The target is a DUF6504 domain-containing protein from Chloroflexota, possibly a single domain of it.

Target sequence: MSARLWQSGEAIRVVCDEYGRPLRFWWRGTRHEVAQICNRWRVHARWWQASDGWREYIKLTTEDGLLCLLACDLEHQVWELARLYD

Starting nanobody, numbered sequentially along the chain: QVQLQESGGGLVQPGGSLRLSCAASGDIADFVLMGWYRQSPGKQRELVATINWNGYTSHVYSVKGRFTISRENAKNAWYLQMNSLKPEDTGVYYCHAYFLGNRTSWGQGTQVTVSS

Predicted starting complex, target first:
Amino acid sequence: MSARLWQSGEAIRVVCDEYGRPLRFWWRGTRHEVAQICNRWRVHARWWQASDGWREYIKLTTEDGLLCLLACDLEHQVWELARLYD
Amino acid sequence: QVQLQESGGGLVQPGGSLRLSCAASGDIADFVLMGWYRQSPGKQRELVATINWNGYTSHVYSVKGRFTISRENAKNAWYLQMNSLKPEDTGVYYCHAYFLGNRTSWGQGTQVTVSS
Repeated sequence: MSARLWQSGEAIRVVCDEYGRPLRFWWRGTRHEVAQICNRWRVHARWWQASDGWREYIKLTTEDGLLCLLACDLEHQVWELARLYD
Repeated sequence: QVQLQESGGGLVQPGGSLRLSCAASGDIADFVLMGWYRQSPGKQRELVATINWNGYTSHVYSVKGRFTISRENAKNAWYLQMNSLKPEDTGVYYCHAYFLGNRTSWGQGTQVTVSS
């Protein structure tokens, strides 16, 4: 029985540079260009589909004024918008 | 709601090959991640391989070099090429897709039996 098949955040599509830094992402039909990466860190966690693995969190601003936290499952390269800051 | 249907399973001898297909009944343009899973008798369903929307793939250790996940955009489908099959690969194979808006869908499964 799988109790947790879904992420806690909202799934997004992210395009990164060759260093793994987000350049842009799509959220709810809108493309957002990344302006500045504020912080990055990794956590070893049992998250998506109960697999052990590394997640990378990236706090960033966008050209259109969002401040948000993105998360990536590093093994599967699946991204979510984990938090949107006021 | 996108419906998924697997095909291509069957009975094959050790060392043989099969190609599984996962056909979608609707547009998959907004998928985020697709995965093949398998379930052997008496065991829990386990991940085999994934492909994300950007073409990045991941395979579990036991199938690396033997199985290849792929997709075909024009046919609204994903595939699992399985080579050098072993008896321990026997099981029901399921496709699972994860889409924008946190929507998911499972297929009904296709039986793969590797036996001499």

All structures and all shifts in binding described here come from computation, not experiment.

The first mutant is W53L, in the binder's CDR2, where Trp53 packs against Arg13 and Val15 of a target strand. It ranks far lower than the starting design, and no reliable binding pose emerges. The broad indole ring probably covers these two side chains in a way the smaller leucine cannot, so the tryptophan stays.

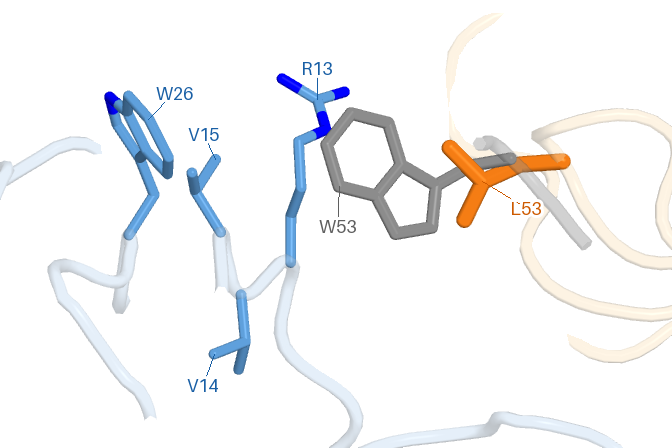
W53L, with the old side chain in gray, the new one in orange and target residues Arg13, Val14, Val15 and Trp26 in blue. Throughout, dashed lines are the polar contacts of just the one model drawn; only those that persist from model to model count as bonds in the text.

In CDR1, L33F replaces a leucine that rests on the target's His76 and Val78. The ranking is about the same. Phe33 keeps Val78 but trades His76 for Ala11, and the binder shifts: its Val32 settles against target residues 11 to 13, while its Thr50, Leu100 and Asn102 each lose a contact. Gains and losses seem to cancel, and leucine is retained.

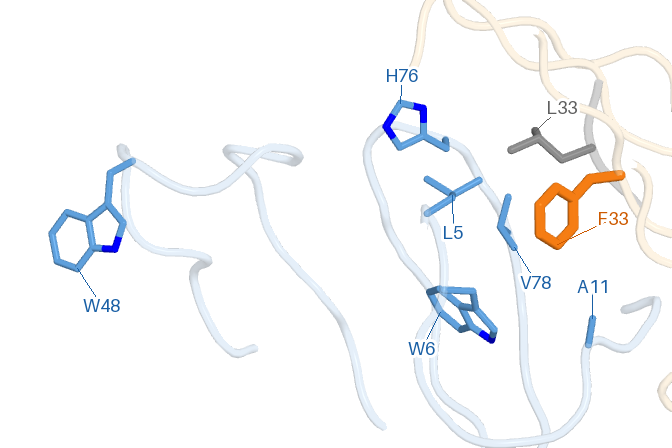
L33F, with target residues including Ala11, His76 and Val78.

F31E alters a CDR1 residue whose backbone hydrogen-bonds to the target's Arg13. This mutant ranks far lower, and its position on the target is uncertain. A glutamate near an arginine may look attractive, but the existing bond uses the main chain, and the phenyl ring may be what holds the loop in shape to make it.

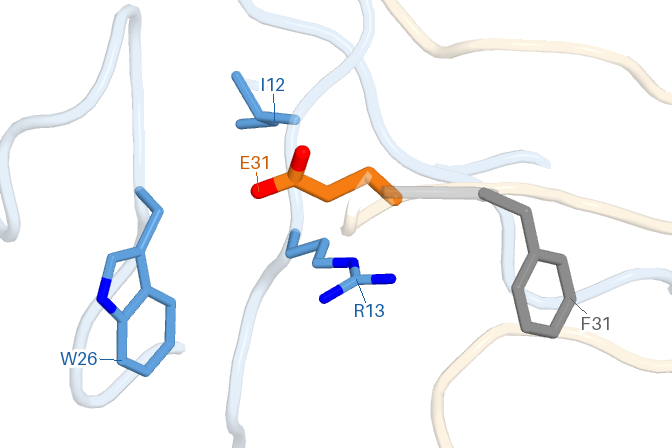
F31E laid onto the earlier design's pose, near the target's Ile12, Arg13 and Trp26.

T50S removes a methyl group from a CDR2 threonine that leans on the target's His76. The ranking hardly moves. Ser50 only grazes the histidine, which suggests that this small contact contributes little. The starting design remains the best so far.

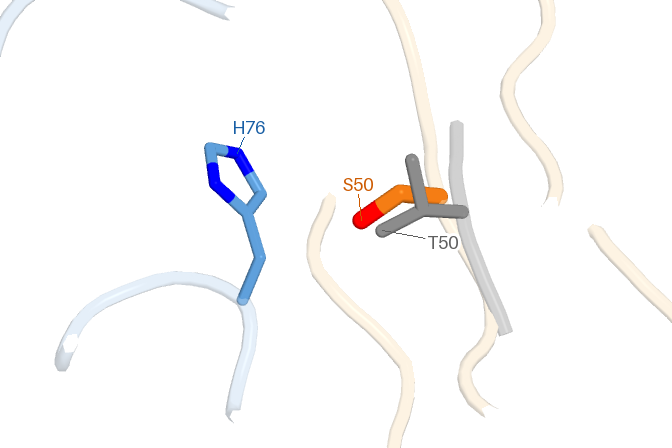
T50S beside the target's His76.

With Y98L, the change falls in CDR3, on a tyrosine that touches the target's Ala11 and Val78. The mutant ranks higher and becomes the best design so far. Leu98 keeps only Ala11, but the binder's Leu33 now reaches the target's Leu5. A more compact hydrophobic side chain may let the surfaces settle together more closely.

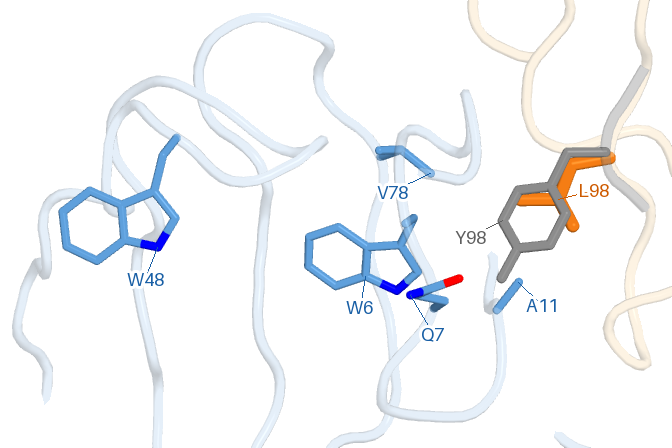
Y98L, with target residues including Trp6, Ala11 and Val78.

A29K/D30Y/S58E/L100I changes all three CDRs of that design. Beforehand, the binder's Ala29 bonds through its backbone to the target's Arg13, Asp30 brushes the same arginine, Ser58 hydrogen-bonds to Glu75, and Leu100 lies against Ile12 and Arg13. The combination ranks far lower and yields no dependable pose. Lysine near Arg13 and glutamate near Glu75 could each cause repulsion, but no single change can be blamed.

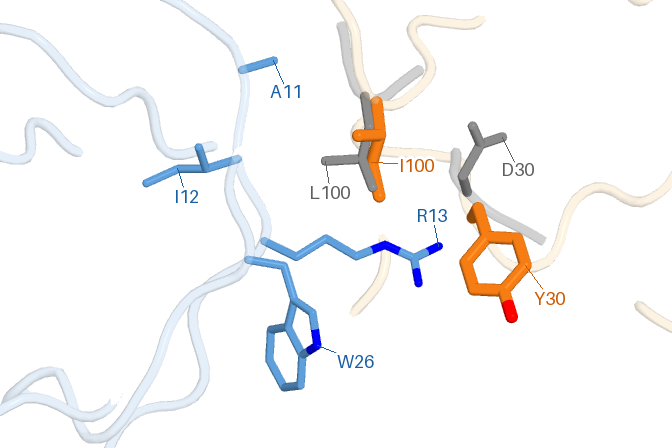
L100I and D30Y laid onto the earlier design's pose, near the target's Ala11, Ile12, Arg13 and Trp26.

Y56R exchanges a CDR2 tyrosine that lies across the target's His76 and Gln77. The result ranks far below the best design so far. Arg56 still touches Gln77 but loses His76. A flexible, charged chain is probably a poor substitute for a flat ring against the histidine, even with the acidic Glu75 nearby.

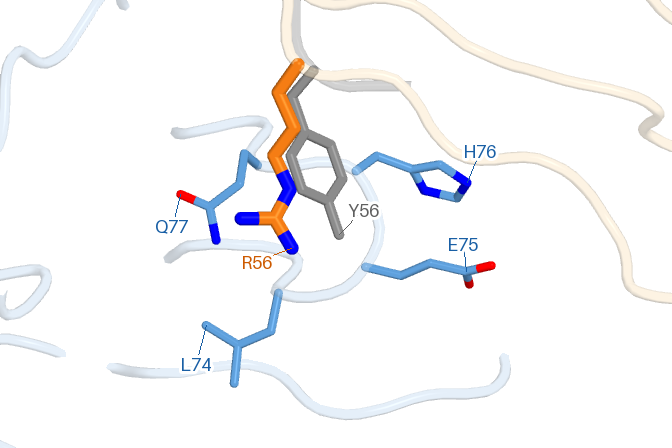
Y56R, with the target's Leu74, Glu75, His76 and Gln77.

Next comes F31Y/W53F/N54Y/N102V. The binder's Phe31 and Trp53 both engage the target's Arg13, with Trp53 also on Val15, while Asn54 has no steady partner. Asn102, in CDR3, touches Glu10 and hydrogen-bonds to the backbone of Gly9 and Ala11. This mutant ranks far lower. It docks differently, with the three new aromatic residues around the target's Arg83 and Val102 making no lasting contact. Shrinking the ring at 53 and removing the polar group at 102 may both undermine the original pose, though their effects cannot be separated.

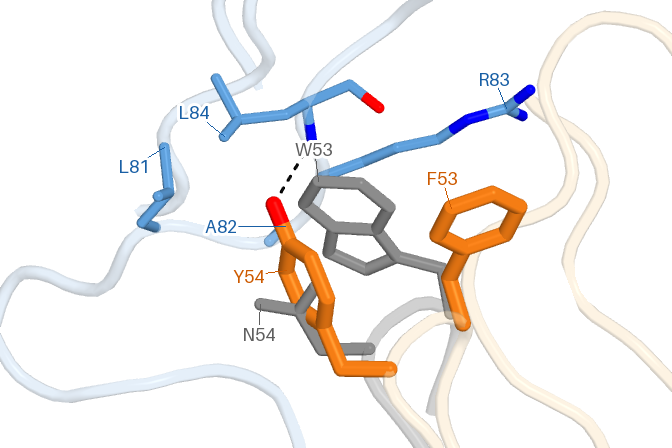
W53F and N54Y, with the old binder laid onto the new pose, beside the target's Leu81, Ala82, Arg83 and Leu84.

V32W enlarges a CDR1 valine that sits in light contact with the target's Ala11, Ile12, Arg13 and Val78. It ranks far lower. Trp32 reaches widely, touching Trp6, Gln7, Ala11 and residues 78 to 80, and hydrogen-bonding to the backbone of Ile12 and Trp79. However, the binder's Trp53 loses Val15 and its Leu98 loses Ala11. The bulky ring likely wedges its neighbors out of place, a reminder that more contacts need not mean stronger predicted binding.

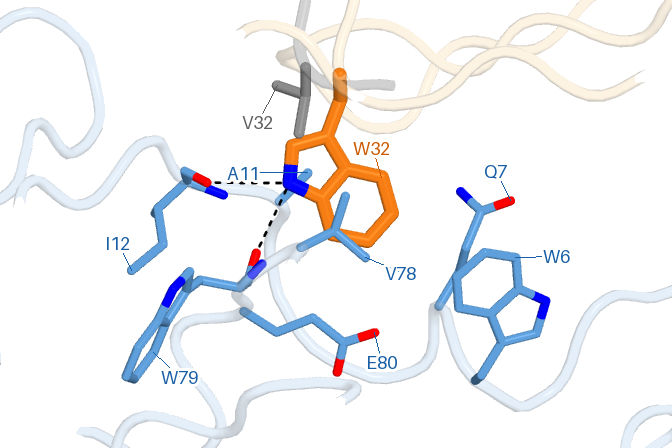
V32W, with target residues including Trp6, Ala11, Ile12, Val78 and Trp79.

L98Q puts a polar side chain of similar size in place of the binder leucine that packs on the target's Ala11. The mutant ranks lower. Gln98 still meets Ala11, but the binder's Leu33 lets go of Leu5 and its Ser58 loses the bond to Glu75. An amide is probably less at home than leucine on this nonpolar patch.

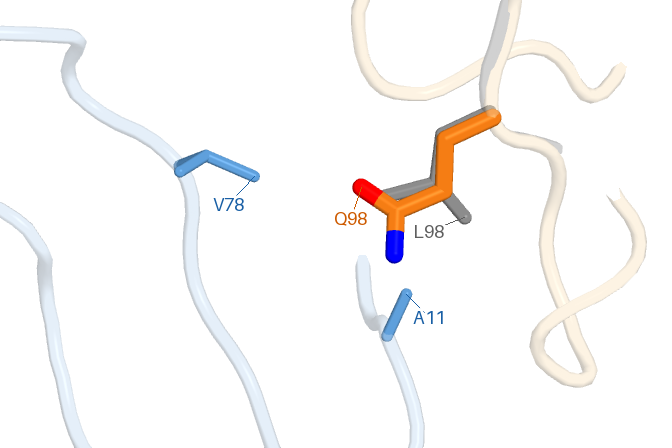
L98Q beside the target's Ala11 and Val78.

I28Q concerns a CDR1 isoleucine with no consistent target contact. Here the ranking is lower. Gln28 comes just within reach of the target's Arg13, which does not explain the drop. The isoleucine may help support the loop from within.

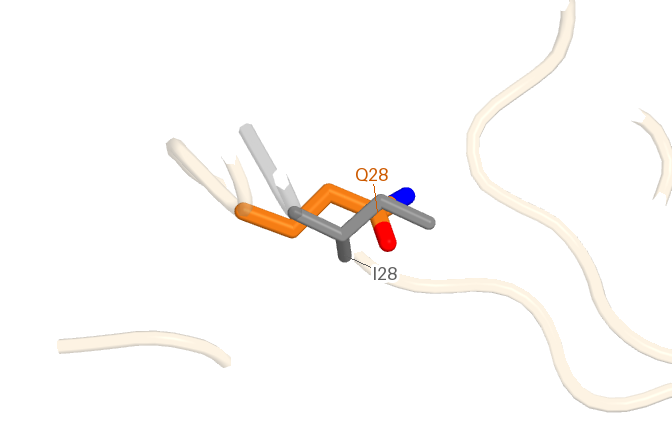
I28Q, with no target residue close enough to be drawn.

N54Q lengthens a CDR2 asparagine, also without a stable partner, by one methylene group. This mutant ranks higher and takes over as the best design so far, carrying Y98L with it. Gln54 lightly touches the target's Val14 and Val15. The extra reach may help at the edge of the Trp53 patch, although such faint contacts are only a partial explanation.

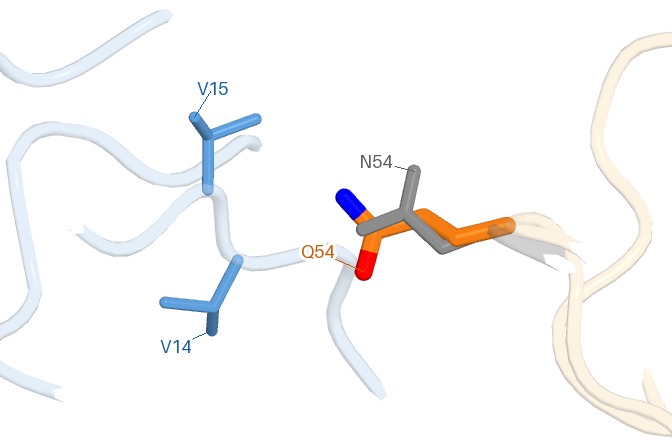
N54Q beside the target's Val14 and Val15.

A29S adds a hydroxyl to the CDR1 alanine whose backbone bonds to the target's Arg13. The ranking is essentially unchanged, and the mutant is not adopted. Ser29 makes the same bond, as expected if either small side chain leaves the main chain in place.

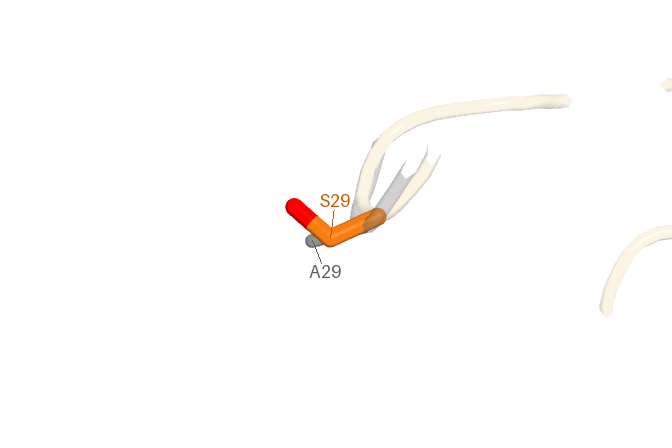
A29S, with no target residue near enough to be shown.

N102D gives a negative charge to the CDR3 asparagine that touches the target's Glu10 and bonds to the backbone of Gly9 and Ala11. It ranks far lower. Asp102 keeps Glu10 and Ala11 but loses the Gly9 bond, and the binder's Trp53 slips off Val15. Aspartate cannot donate a hydrogen bond from its side chain, and it is likely repelled by Glu10.

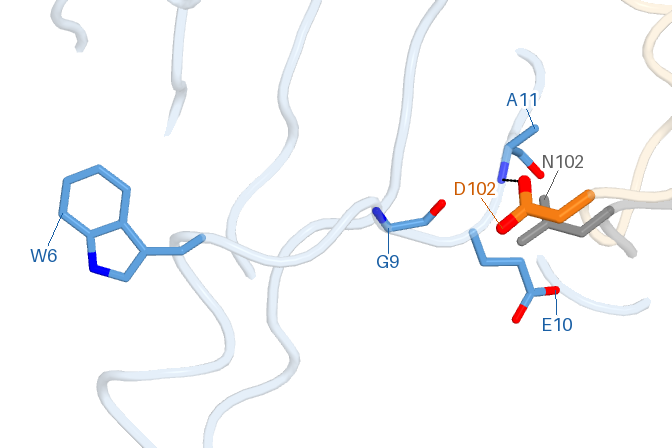
N102D, with the target's Trp6, Gly9, Glu10 and Ala11.

N102R tries the opposite charge on the same asparagine, beside target residues 9 to 11. This one ranks about level with the best design so far. Arg102 stays against Glu10 and bonds to the backbone of Ser8 instead, while the binder's Gly101 gains a main-chain bond with Ala11. The new bonds appear to replace the old ones without a net benefit from the charge, so asparagine stays.

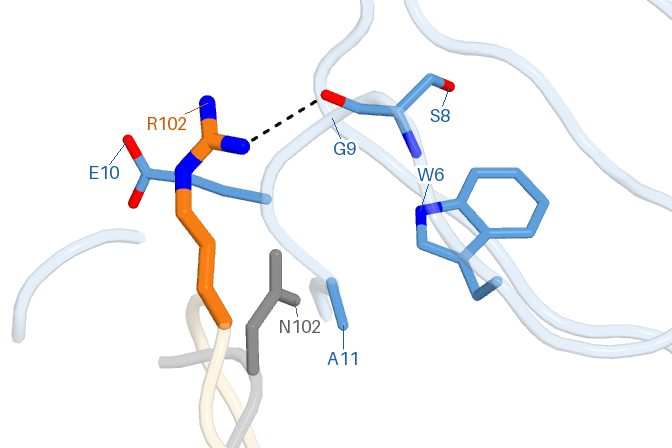
N102R, with target residues including Ser8, Gly9, Glu10 and Ala11.

L98W places the largest aromatic side chain where the binder's leucine now touches the target's Trp6 and Ala11. The mutant ranks lower. Trp98 contacts Gln7, Ala11 and Val78 but gives up Trp6. Leucine has outranked tyrosine, glutamine and tryptophan here, which points to a site suited to a medium-sized nonpolar side chain.

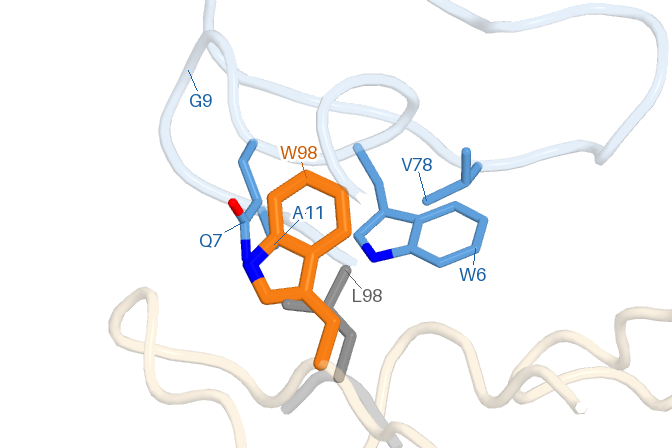
L98W, with target residues including Trp6, Gln7, Ala11 and Val78.

In A29S/M34V/Y56F/L100A, the binder residues replaced are Ala29, bonded by its backbone to the target's Arg13; Met34, which makes no steady target contact; Tyr56, on His76 and Gln77; and Leu100, on Ile12 and Arg13. The set ranks higher, and all four changes enter the best design so far. Ser29 and Phe56 preserve the earlier contacts, and Val34 remains out of contact. Ala100 only skims Ala11, while neighboring Gly101 forms a main-chain bond with that target residue. A smaller side chain at 100 may let CDR3 lie closer, but the gain belongs to the group, of which only A29S has been tried alone, with no clear effect.

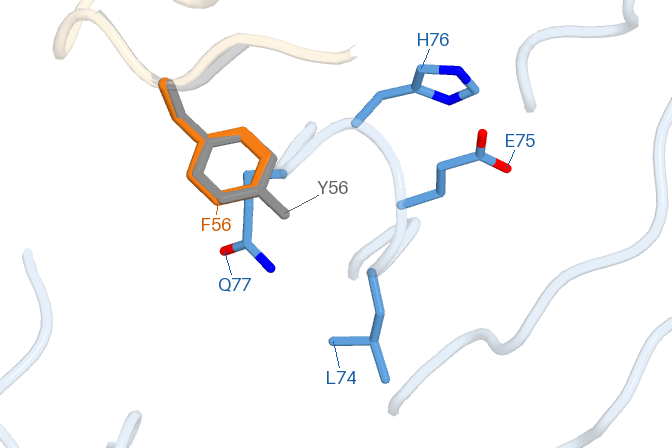
Y56F, with the target's Leu74, Glu75, His76 and Gln77.

N52Y replaces a CDR2 asparagine that hydrogen-bonds to the backbone of the target's Gln77. The mutant falls far lower in the ranking, with no trustworthy pose. Tyrosine probably cannot reproduce this short-range bond, and its ring may crowd the surface around it.

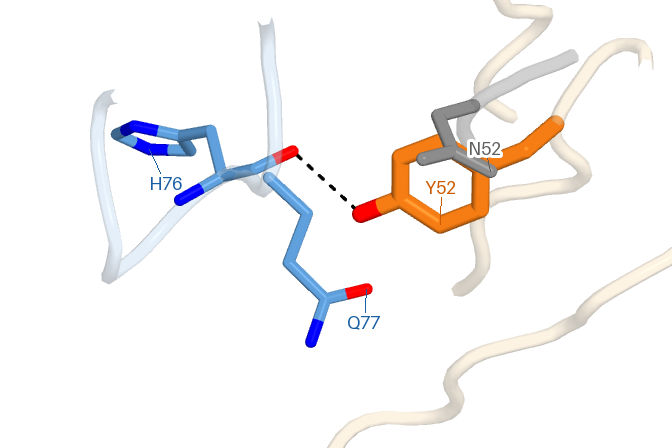
N52Y laid beside the target's His76 and Gln77.

N102S shortens the binder asparagine that bonds to the target's backbone at Gly9 and Ala11 and rests on Glu10. It ranks about the same and is not kept. Ser102 makes both bonds but no longer packs on Glu10. As with arginine, a side chain able to donate hydrogen bonds seems to suffice.

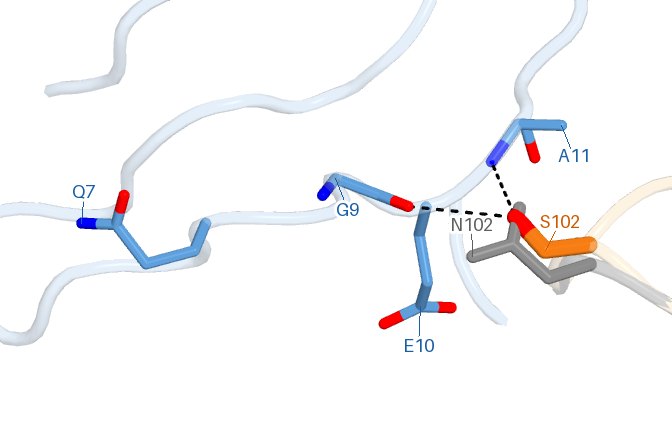
N102S, with the target's Gln7, Gly9, Glu10 and Ala11.

The best design overall is therefore A29S/M34V/N54Q/Y56F/Y98L/L100A, which ranks far higher than the starting nanobody and has a confidently predicted interface.

Final sequence: QVQLQESGGGLVQPGGSLRLSCAASGDISDFVLVGWYRQSPGKQRELVATINWQGFTSHVYSVKGRFTISRENAKNAWYLQMNSLKPEDTGVYYCHALFAGNRTSWGQGTQVTVSS

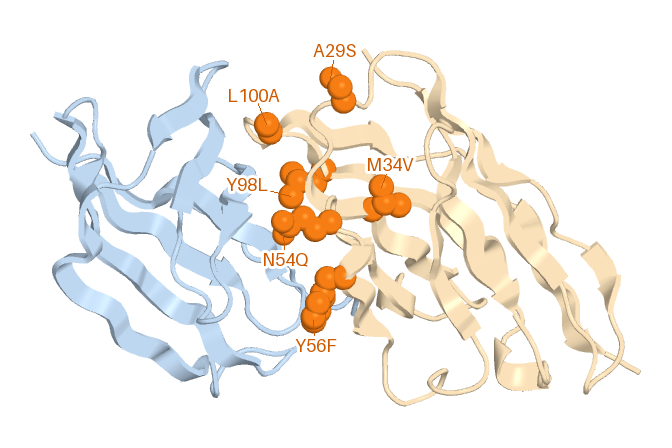
The final complex, with the target in pale blue, the binder in pale orange and the side chains that differ from the start as orange spheres.

The predictions favor a binder that holds two stretches of this target, Gly9 to Val15 and His76 to Val78. On the first, the binder's Trp53 supplies a large ring over Arg13 and Val15, while the backbones of residues 29 and 31 bond to Arg13. Alanine and serine both serve at 29, and phenylalanine is best kept at 31. CDR3 meets Ala11 with a medium-sized hydrophobic residue, Leu98, and with the backbone of Gly101. Position 102 suits a hydrogen-bond donor such as asparagine, serine or arginine.

On the second stretch, the predictions favor a compact asparagine at binder position 52 for the Gln77 backbone and an aromatic ring at 56 over His76 and Gln77. The binder's Leu47 and Thr50 also touch His76, and Leu33 links Val78 with Leu5. Glutamine is preferred to asparagine at 54, and alanine fits at 100 in the company of the changes made with it.

The changes to avoid are a negative charge at binder position 102 or 31, arginine at 56, leucine at 53, glutamine at 28 or 98, and bulky rings at 32, 52 or 98. Across these mutants, predicted affinity gains come from modest adjustments of fit that preserve the aromatic contacts at 53 and 56 and the hydrogen bonds involving backbone atoms.